The target was a peptidase M15A C-terminal domain-containing protein from Bacillota, or possibly a single domain of it, and the binder was an antibody Fv.

Target sequence: MALKNFTPDEFKCYCGCGLDVCEKLKGFAQNLRDYFGWPLVISSGARCPPVNRAEGGVPDSCHLTGEAFDGYFPGHMNEAVMQHMADFAVGQGIGVIRYPNQLFCHFQVYPRNSITY

Starting heavy-chain and light-chain variable domains: VH: EVQLQESGPSLVKPSQTLSLTCSVTGDFQRANSLSWIRKFPGNKLEYMGYINYEGNINYHPSLKSRISITRDTSKNQYYLQLNSVTTEDTATYYCASRLGDVWGAGTTVTVSS VL: DIVLTQSPATLSVTPGDSVSLSCRASQSVENALHWYQQKSHESPRLLIKYASTRASGIPSRFSGSGSGTDFTLSINSVETEDFGMYFCQQLDQQPHTFGGGTKLEIK

The predicted pose of the binder on its target:
């Protein structure tokens, strides 16, 4: 999928292996960007096993299958914005985890009960 | 567009605690996971430990009994403490993003009586 | 701990030469191996991430290859600014150890 505000490589694994995020989440990232109107930075997309270990990810992370990404709005993040991002994700059927101390959100294909870390 | 800078004393006496600060400016989310590394005289690098984006910490086993890595996200700062230093701890100390793409300038610490 | 053994310890070359630097791991690290350059009085600079992917802004004369236990950094046609120390680091298992380094110097 060609996205209006993202390059093709932005969601791919950092190591360069080509593992990518699924089309559902790329569509969601564009919806999130469109709704808030601010540039969305994808800080982590798909993560192959070596990259997942290097990031300290859990062994069954949705990043391993391209079913998650982490993102934030540079210069705009606070707890209220993160809550709004989480509410938007839930309304789209997207799972979300907020990281209020690091000021980013994790989004995944499979919704969970709304959880904050 | 993120910068790291180490600060702290340049001279520490044996048996004291070495305390260093890594200050992050710019887009601090790019340094949400941070490592401490030191370079000994003789150009040998030693990984000391990291703190990741969730706050999980790992230390080099040889340092585990005397090292502490912490952070204060409200100040965009990371901290290194190394207890009970000896002259073998004389080195240039760096903070770096955990994936290694951003490094501080380094600060040289001498441990001497 | 995973031990990374770099060889040779020192490599003397003339600008224009092509060279290969070796990093061997005591056990498999898959592709989780980074290469750094460190010149005198500078901080380390990431050259190659995850065995073979050049970091942003790194000239194409630098390339990395290998997986598992045997890794190579290649510099095609060494330039005068390339002289300095080269380190590998594994990120597969804690602690994320470094190799002992290779000094690249002018012949």
């Amino acid at each position: 999928m060609a996205l209006k505000n993202f390059t093709p490589d932005e969601f791919k694994c950092y190591c360069g292996c080509g593992l990518d995020v699924c089309e559902k989440l790329k569509g969601f990232a564009q919806n999130l960007r469109d709704y808030f109107g601010w540039p969305l930075v994808i800080s982590s997309g798909a993560r192959c096993p070596p990259v997942n270990r290097a990031e300290g990810g859990v062994p069954d992370s949705c990043h391993l299958t391209g079913e998650a990404f982490d993102g934030y709005f540079p210069g705009h993040m606070n707890e209220a914005v993160m809550q709004h991002m989480a509410d938007f994700a839930v309304g789209q059927g997207i799972g979300v985890i907020r990281y209020p101390n690091q000021l980013f959100c994790h989004f995944q294909v499979y919704p969970r009960n709304s959880i904050t870390y | 567009e993120v910068q790291l800078q180490e600060s702290g004393p340049s001279l520490v006496k044996p048996s004291q605690t070495l305390s260093l600060t890594c200050s992050v400016t710019g887009d601090f989310q790019r340094a949400n996971s941070l490592s401490w590394i030191r370079k000994f005289p003789g150009n040998k690098l030693e990984y000391m430990g990291y703190i990741n984006y969730e706050g999980n910490i790992n230390y080099h086993p040889s340092l585990k009994s005397r090292i502490s890595i912490t952070r204060d996200t409200s100040k965009n700062q990371y901290y290194l403490q190394l207890n009970s230093v000896t002259t073998e701890d004389t080195a240039t100390y760096y903070c770096a993003s955990r994936l290694g793409d951003v490094w501080g300038a380094g600060t040289t610490v001498t441990v001497s009586s | 701990d995973i031990v990374l053994t770099q060889s040779p310890a020192t490599l003397s070359v003339t600008p224009g030469d092509s060279v290969s630097l070796s990093c061997r791991a005591s056990q498999s690290v898959e592709n989780a191996l980074h290469w750094y350059q460190q010149k005198s009085h500078e901080s380390p600079r990431l050259l190659i991430k995850y065995a073979s992917t050049r970091a942003s802004g790194i000239p194409s004369r630098f390339s990395g290859s290998g997986s598992g236990t045997d890794f190579t950094l290649s510099i095609n046609s060494v330039e005068t600014e390339d002289f300095g120390m080269y380190f590998c680091q594994q990120l597969d298992q804690q602690p994320h150890t470094f190799g002992g380094g290779t000094k690249l110097e002018i012949k």

The target site spanned a loop carrying Tyr14 and Cys15, a helical stretch from Pro50 to Glu55, and neighbouring strands and loops carrying Ser43, Arg47, Tyr72, Tyr99 and Asn101 to Phe104. Antibody residues are numbered sequentially along each chain. Every structure and binding outcome described here was computed, not measured. Each variant was compared with the parent sequence, the best design up to that point.

## Variant 1

Heavy-chain F28W + light-chain A32R was predicted to bind much worse than the parent sequence. Heavy-chain Phe28 had packed against target Leu103, while light-chain Ala32 only grazed target Pro50. The variant could not be placed reliably on the target. Either larger side chain may have caused crowding, and the arginine may have been repelled by target Arg53.

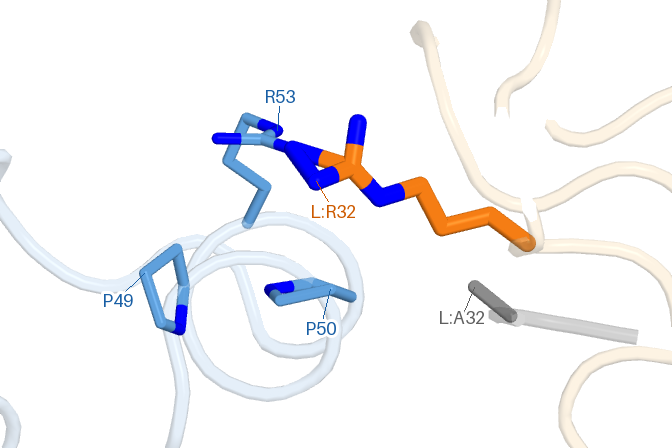
Light-chain A32R near target Pro49, Pro50 and Arg53, with the old side chain gray, the new one orange and target residues blue. Dashes in these pictures mark polar contacts in a single prediction; some don't hold up in repeat predictions, and the text doesn't count them.

## Variant 2

Heavy-chain D27S was expected to reduce affinity sharply. Asp27, in CDR-H1, had both hydrogen-bonded to and packed against target Tyr72. No dependable binding geometry emerged with serine, which is shorter and uncharged and probably could not replace the carboxylate as a partner for the tyrosine.

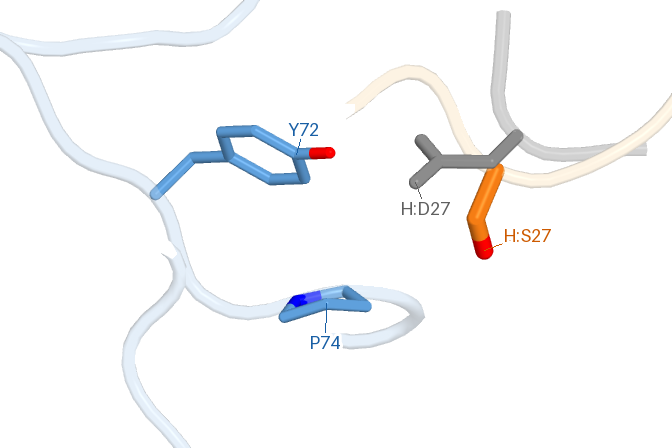
Heavy-chain D27S, overlaid on the parent pose, with target Tyr72 and Pro74.

## Variant 3

With heavy-chain N32Y + light-chain Y50P, the Fv was predicted to bind far more weakly. Heavy-chain Asn32 had packed against target Gln102 and hydrogen-bonded to its backbone, and light-chain Tyr50 had lain against target Tyr14, Cys15 and Val51. The new complex was too uncertain to interpret. Replacing a compact amide with a ring, or a broad ring with proline, could each have been responsible.

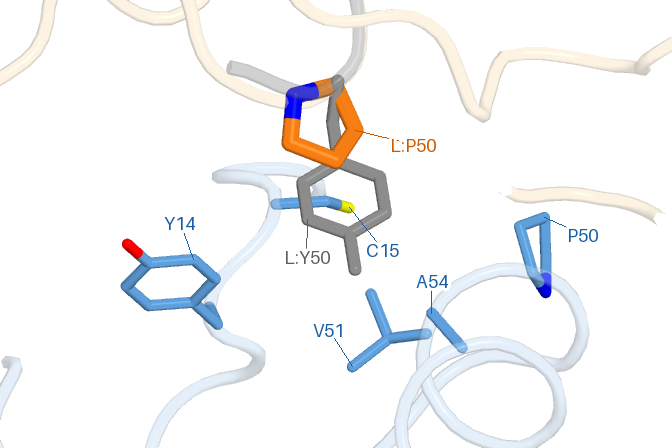
Light-chain Y50P, overlaid on the parent pose, with target Tyr14, Cys15, Pro50, Val51 and Ala54.

## Variant 4

Heavy-chain Y53F left predicted affinity essentially unchanged. Like tyrosine, phenylalanine at this CDR-H2 position packed against target Phe104 and kept a backbone hydrogen bond to target Gln102, suggesting that the hydroxyl contributed little. Elsewhere, light-chain Thr53 gained packing with target Cys15, and light-chain Glu30 lost it with target Pro50. The parent sequence was retained.

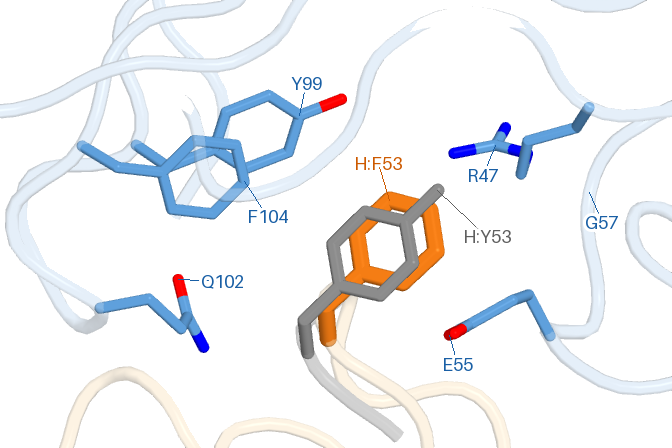
Heavy-chain Y53F with target Glu55, Tyr99, Gln102 and Phe104.

## Variant 5

Light-chain Y50A was predicted to bind much more weakly. The CDR-L2 tyrosine had covered target Tyr14, Cys15 and Val51, and the alanine variant had no well-defined pose. A methyl group presumably could not span this largely nonpolar patch. Loss of the same ring might also have sufficed to explain variant 3.

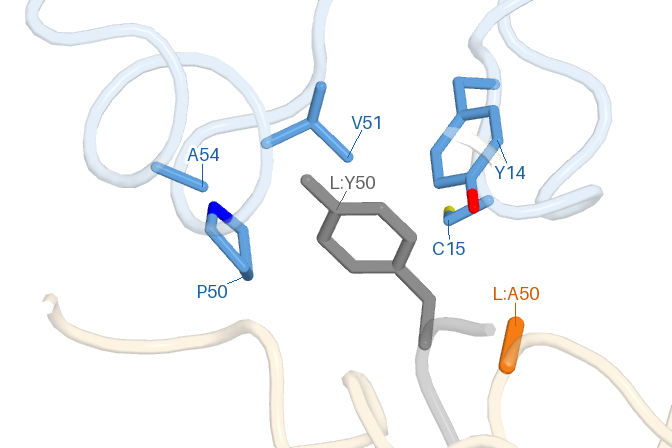
Light-chain Y50A with target Tyr14, Cys15, Pro50 and Val51.

## Variant 6

A large drop in affinity was expected for light-chain A32L + D92S. Ala32 had sat at the margin of target Pro50, and Asp92, in CDR-L3, had formed a salt bridge with target Arg53. The variant's placement was unresolved, so crowding by leucine could not be separated from loss of the charge pair.

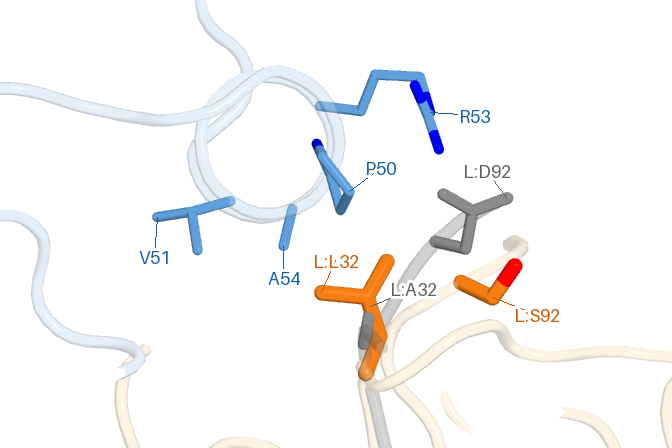
Light-chain A32L + D92S with target Pro50, Val51, Arg53 and Ala54.

## Variant 7

Light-chain D92Y was predicted to bind about as well as the parent sequence and was not carried forward. Tyrosine packed against target Arg53 in place of the salt bridge. Heavy-chain Gln29 gained packing with target Leu103, while light-chain Glu30 lost it with target Pro50. The charge thus appeared replaceable, casting suspicion on the leucine in variant 6, although serine was never tested alone.

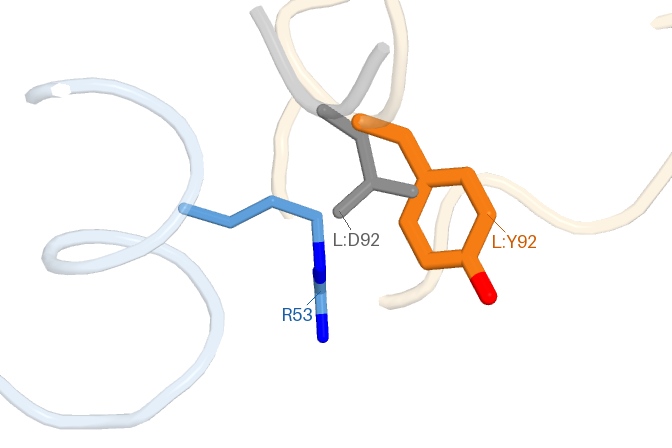
Light-chain D92Y beside target Arg53.

## Variant 8

Heavy-chain Y53W + light-chain A32I was expected to reduce affinity greatly. Both mutations added bulk, one against target Phe104 and the other beside target Pro50, and no credible pose resulted. Arginine, leucine and isoleucine at light-chain position 32 had now all accompanied large predicted losses. This suggested limited room there, though each came with a second mutation.

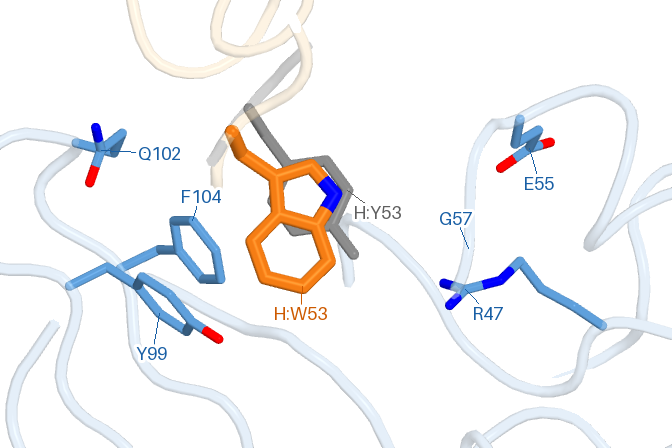
Heavy-chain Y53W with target Glu55, Tyr99, Gln102 and Phe104.

## Variant 9

The combination heavy-chain Y53H + light-chain Y50R was predicted to bind far worse. Histidine put a smaller, polar ring where tyrosine had met target Phe104, and arginine brought a charge to the patch of target Tyr14, Cys15 and Val51. The new contacts could not be established. Given variant 5, losing light-chain Tyr50 was a plausible cause, but histidine may have contributed.

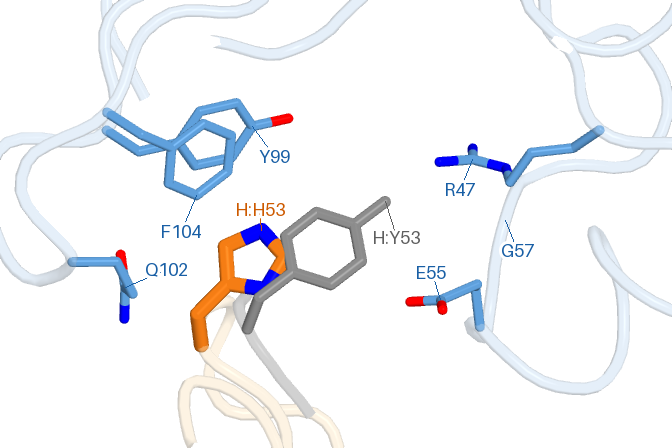
Heavy-chain Y53H, overlaid on the parent pose, with target Glu55, Tyr99, Gln102 and Phe104.

## Variant 10

Heavy-chain E54Y + light-chain D92H was predicted to bind more tightly and became the parent sequence. Heavy-chain Glu54 had hydrogen-bonded to and packed against target Tyr99. Tyrosine kept the packing and hydrogen-bonded instead to target Arg47. Light-chain His92 gave up the salt bridge, making only marginal contact with target Arg53.

Heavy-chain Gln29 and light-chain Tyr50 and Thr53 gained packing with target Leu103, Pro50 and Cys15, respectively, while light-chain Glu30 lost it with Pro50. A ring with a polar tip plausibly suited the Tyr99 and Arg47 pair, but neither mutation was tested alone.

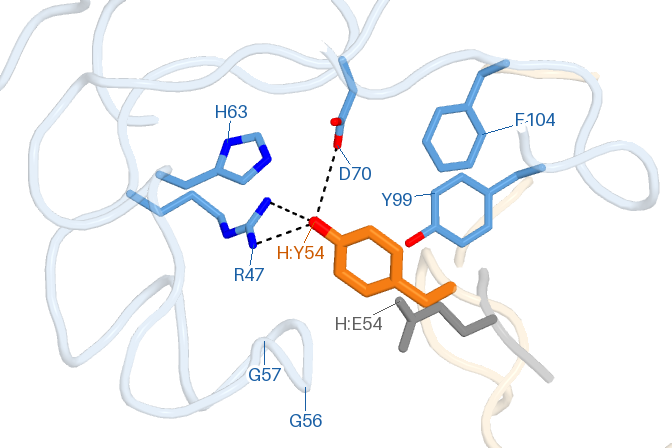
Heavy-chain E54Y with target Arg47, Gly56, Tyr99 and Phe104.

## Variant 11

Heavy-chain Q29V + light-chain N31L was predicted to bind worse. Heavy-chain Gln29 had packed against target Tyr72 and Leu103 and hydrogen-bonded to the Leu103 backbone, whereas valine made only a backbone hydrogen bond to Tyr72. Heavy-chain Asp27 also stopped packing against Tyr72. Light-chain Asn31 had rested on target Pro50, but leucine found no lasting contact. Either site could have accounted for the decline.

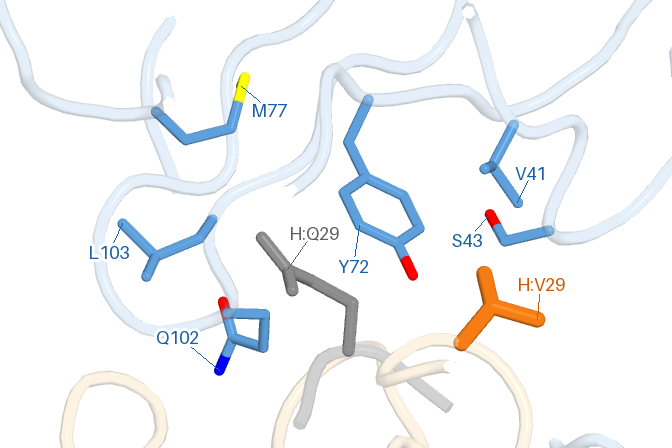
Heavy-chain Q29V with target Tyr72, Met77, Gln102 and Leu103.

## Variant 12

Heavy-chain Y54G was expected to reduce affinity. Glycine, lacking a side chain, kept neither the hydrogen bond to target Arg47 nor the packing against target Tyr99. This supported a contribution from Tyr54, although added loop flexibility may also have mattered.

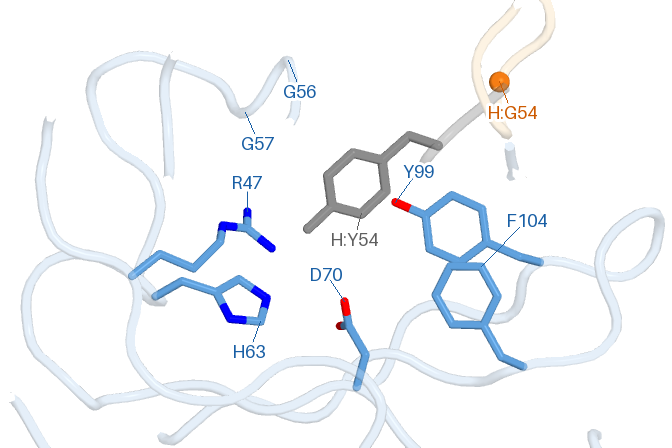
Heavy-chain Y54G with target Arg47, Gly56, Tyr99 and Phe104.

## Variant 13

The heavy-chain Q29T variant was predicted to bind more weakly. Threonine still packed against target Tyr72 and Leu103, but hydrogen-bonded to Tyr72 instead of the Leu103 backbone. Heavy-chain Asn32 lost both its contacts with target Gln102, while heavy-chain Tyr53 gained a hydrogen bond to target Asp70. Like valine, this short, branched residue apparently lacked the reach of glutamine.

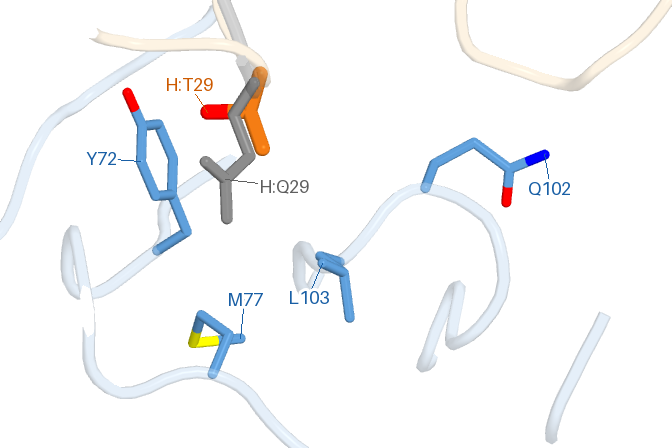
Heavy-chain Q29T with target Tyr72, Met77, Gln102 and Leu103.

## Variant 14

Heavy-chain Y53R + D101L made little difference to predicted affinity and was set aside. In the current parent, Tyr53 hydrogen-bonded to target Ser43 and packed against Ser43, Ser44 and Phe104. Arginine kept that hydrogen bond, packed against target Glu55 and formed salt bridges with Glu55 and Asp70, but lay close to the like-charged target Arg47.

Heavy-chain Leu101 lost the slight contact of Asp101 with target Tyr14, and heavy-chain Asn32 lost its hydrogen bond to target Gln102. These gains and losses may have cancelled.

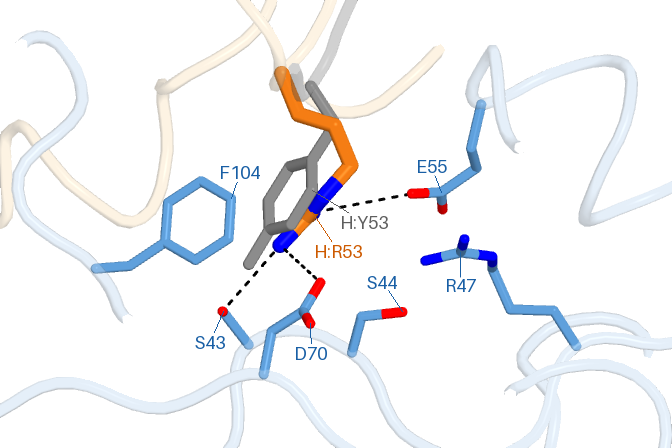
Heavy-chain Y53R with target Ser43, Arg47, Glu55, Asp70 and Phe104.

## Variant 15

Heavy-chain Y53M was expected to enhance affinity and was adopted into the parent sequence. The tyrosine's contacts with target Ser43, Ser44 and Phe104 gave way to a backbone hydrogen bond to target Gln102. In CDR-H3, Arg98 gained packing and Asp101 a hydrogen bond with target Tyr14, while light-chain Tyr50 lost packing with target Pro50. The local contacts did not explain the gain, though a flexible, neutral side chain may have let the Fv settle differently.

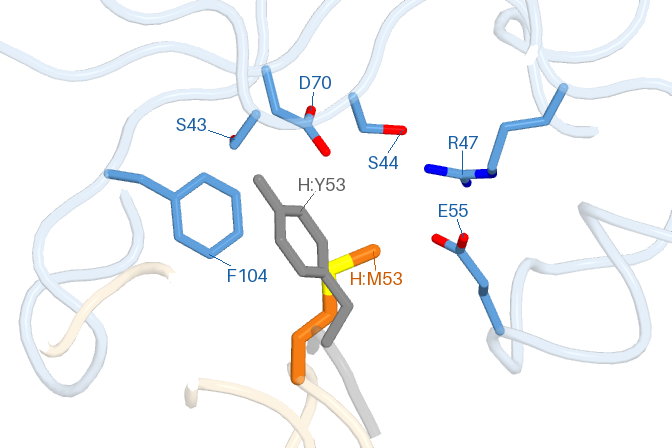
Heavy-chain Y53M with target Ser43, Ser44, Glu55 and Phe104.

## Variant 16

With heavy-chain L99P, the Fv was predicted to bind better, and the mutation was kept. Leu99 had packed against target Ala54, whereas proline made no persistent contact, and heavy-chain Arg98 lost a hydrogen bond to the target Ser43 backbone. Contacts therefore offered no explanation. Proline may have stiffened CDR-H3 in a favourable conformation.

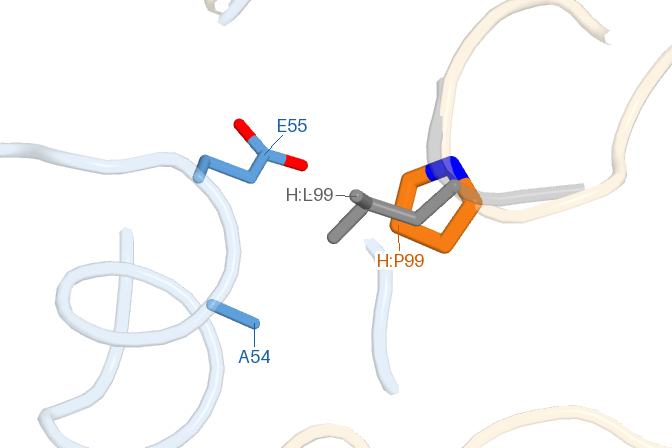
Heavy-chain L99P near target Ala54 and Glu55.

## Final design and target preferences

The best design carried heavy-chain Y53M + E54Y + L99P and light-chain D92H. It was predicted to bind far more tightly than the starting Fv, with a confidently modelled interface.

Final sequences: VH: EVQLQESGPSLVKPSQTLSLTCSVTGDFQRANSLSWIRKFPGNKLEYMGYINMYGNINYHPSLKSRISITRDTSKNQYYLQLNSVTTEDTATYYCASRPGDVWGAGTTVTVSS VL: DIVLTQSPATLSVTPGDSVSLSCRASQSVENALHWYQQKSHESPRLLIKYASTRASGIPSRFSGSGSGTDFTLSINSVETEDFGMYFCQQLHQQPHTFGGGTKLEIK

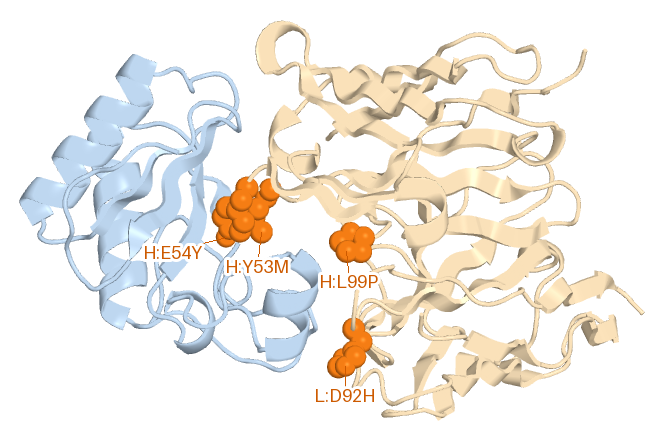
The final complex, with the target pale blue, the Fv pale orange and side chains that differ from the start as orange spheres.

The predictions favoured a broad aromatic ring at light-chain position 50, over target Tyr14, Cys15, Pro50 and Val51. In the heavy chain, they favoured aspartate at 27 for target Tyr72, a long amide at 29 reaching the Leu103 backbone, and tyrosine at 54 linking Arg47 with Tyr99. Flexible methionine, which finally packed against target Glu55, was preferred at heavy-chain 53, and proline at 99.

Other modelled contacts persisted without being tested individually. Heavy-chain Asn32 and Thr73 hydrogen-bonded to the target backbone at Gln102 and Asn101, as did light-chain Lys49 and Thr53 at Tyr14 and Cys15. Heavy-chain Arg98 and light-chain Glu30 formed salt bridges with target Glu55 and Arg53, respectively, whereas an acid at light-chain 92 appeared optional.

The predictions argued against shortening heavy-chain residues 27, 29 or 54, against removing the light-chain Tyr50 ring and, less certainly, against enlarging light-chain Ala32. Additional contacts, even salt bridges, did not reliably raise predicted affinity.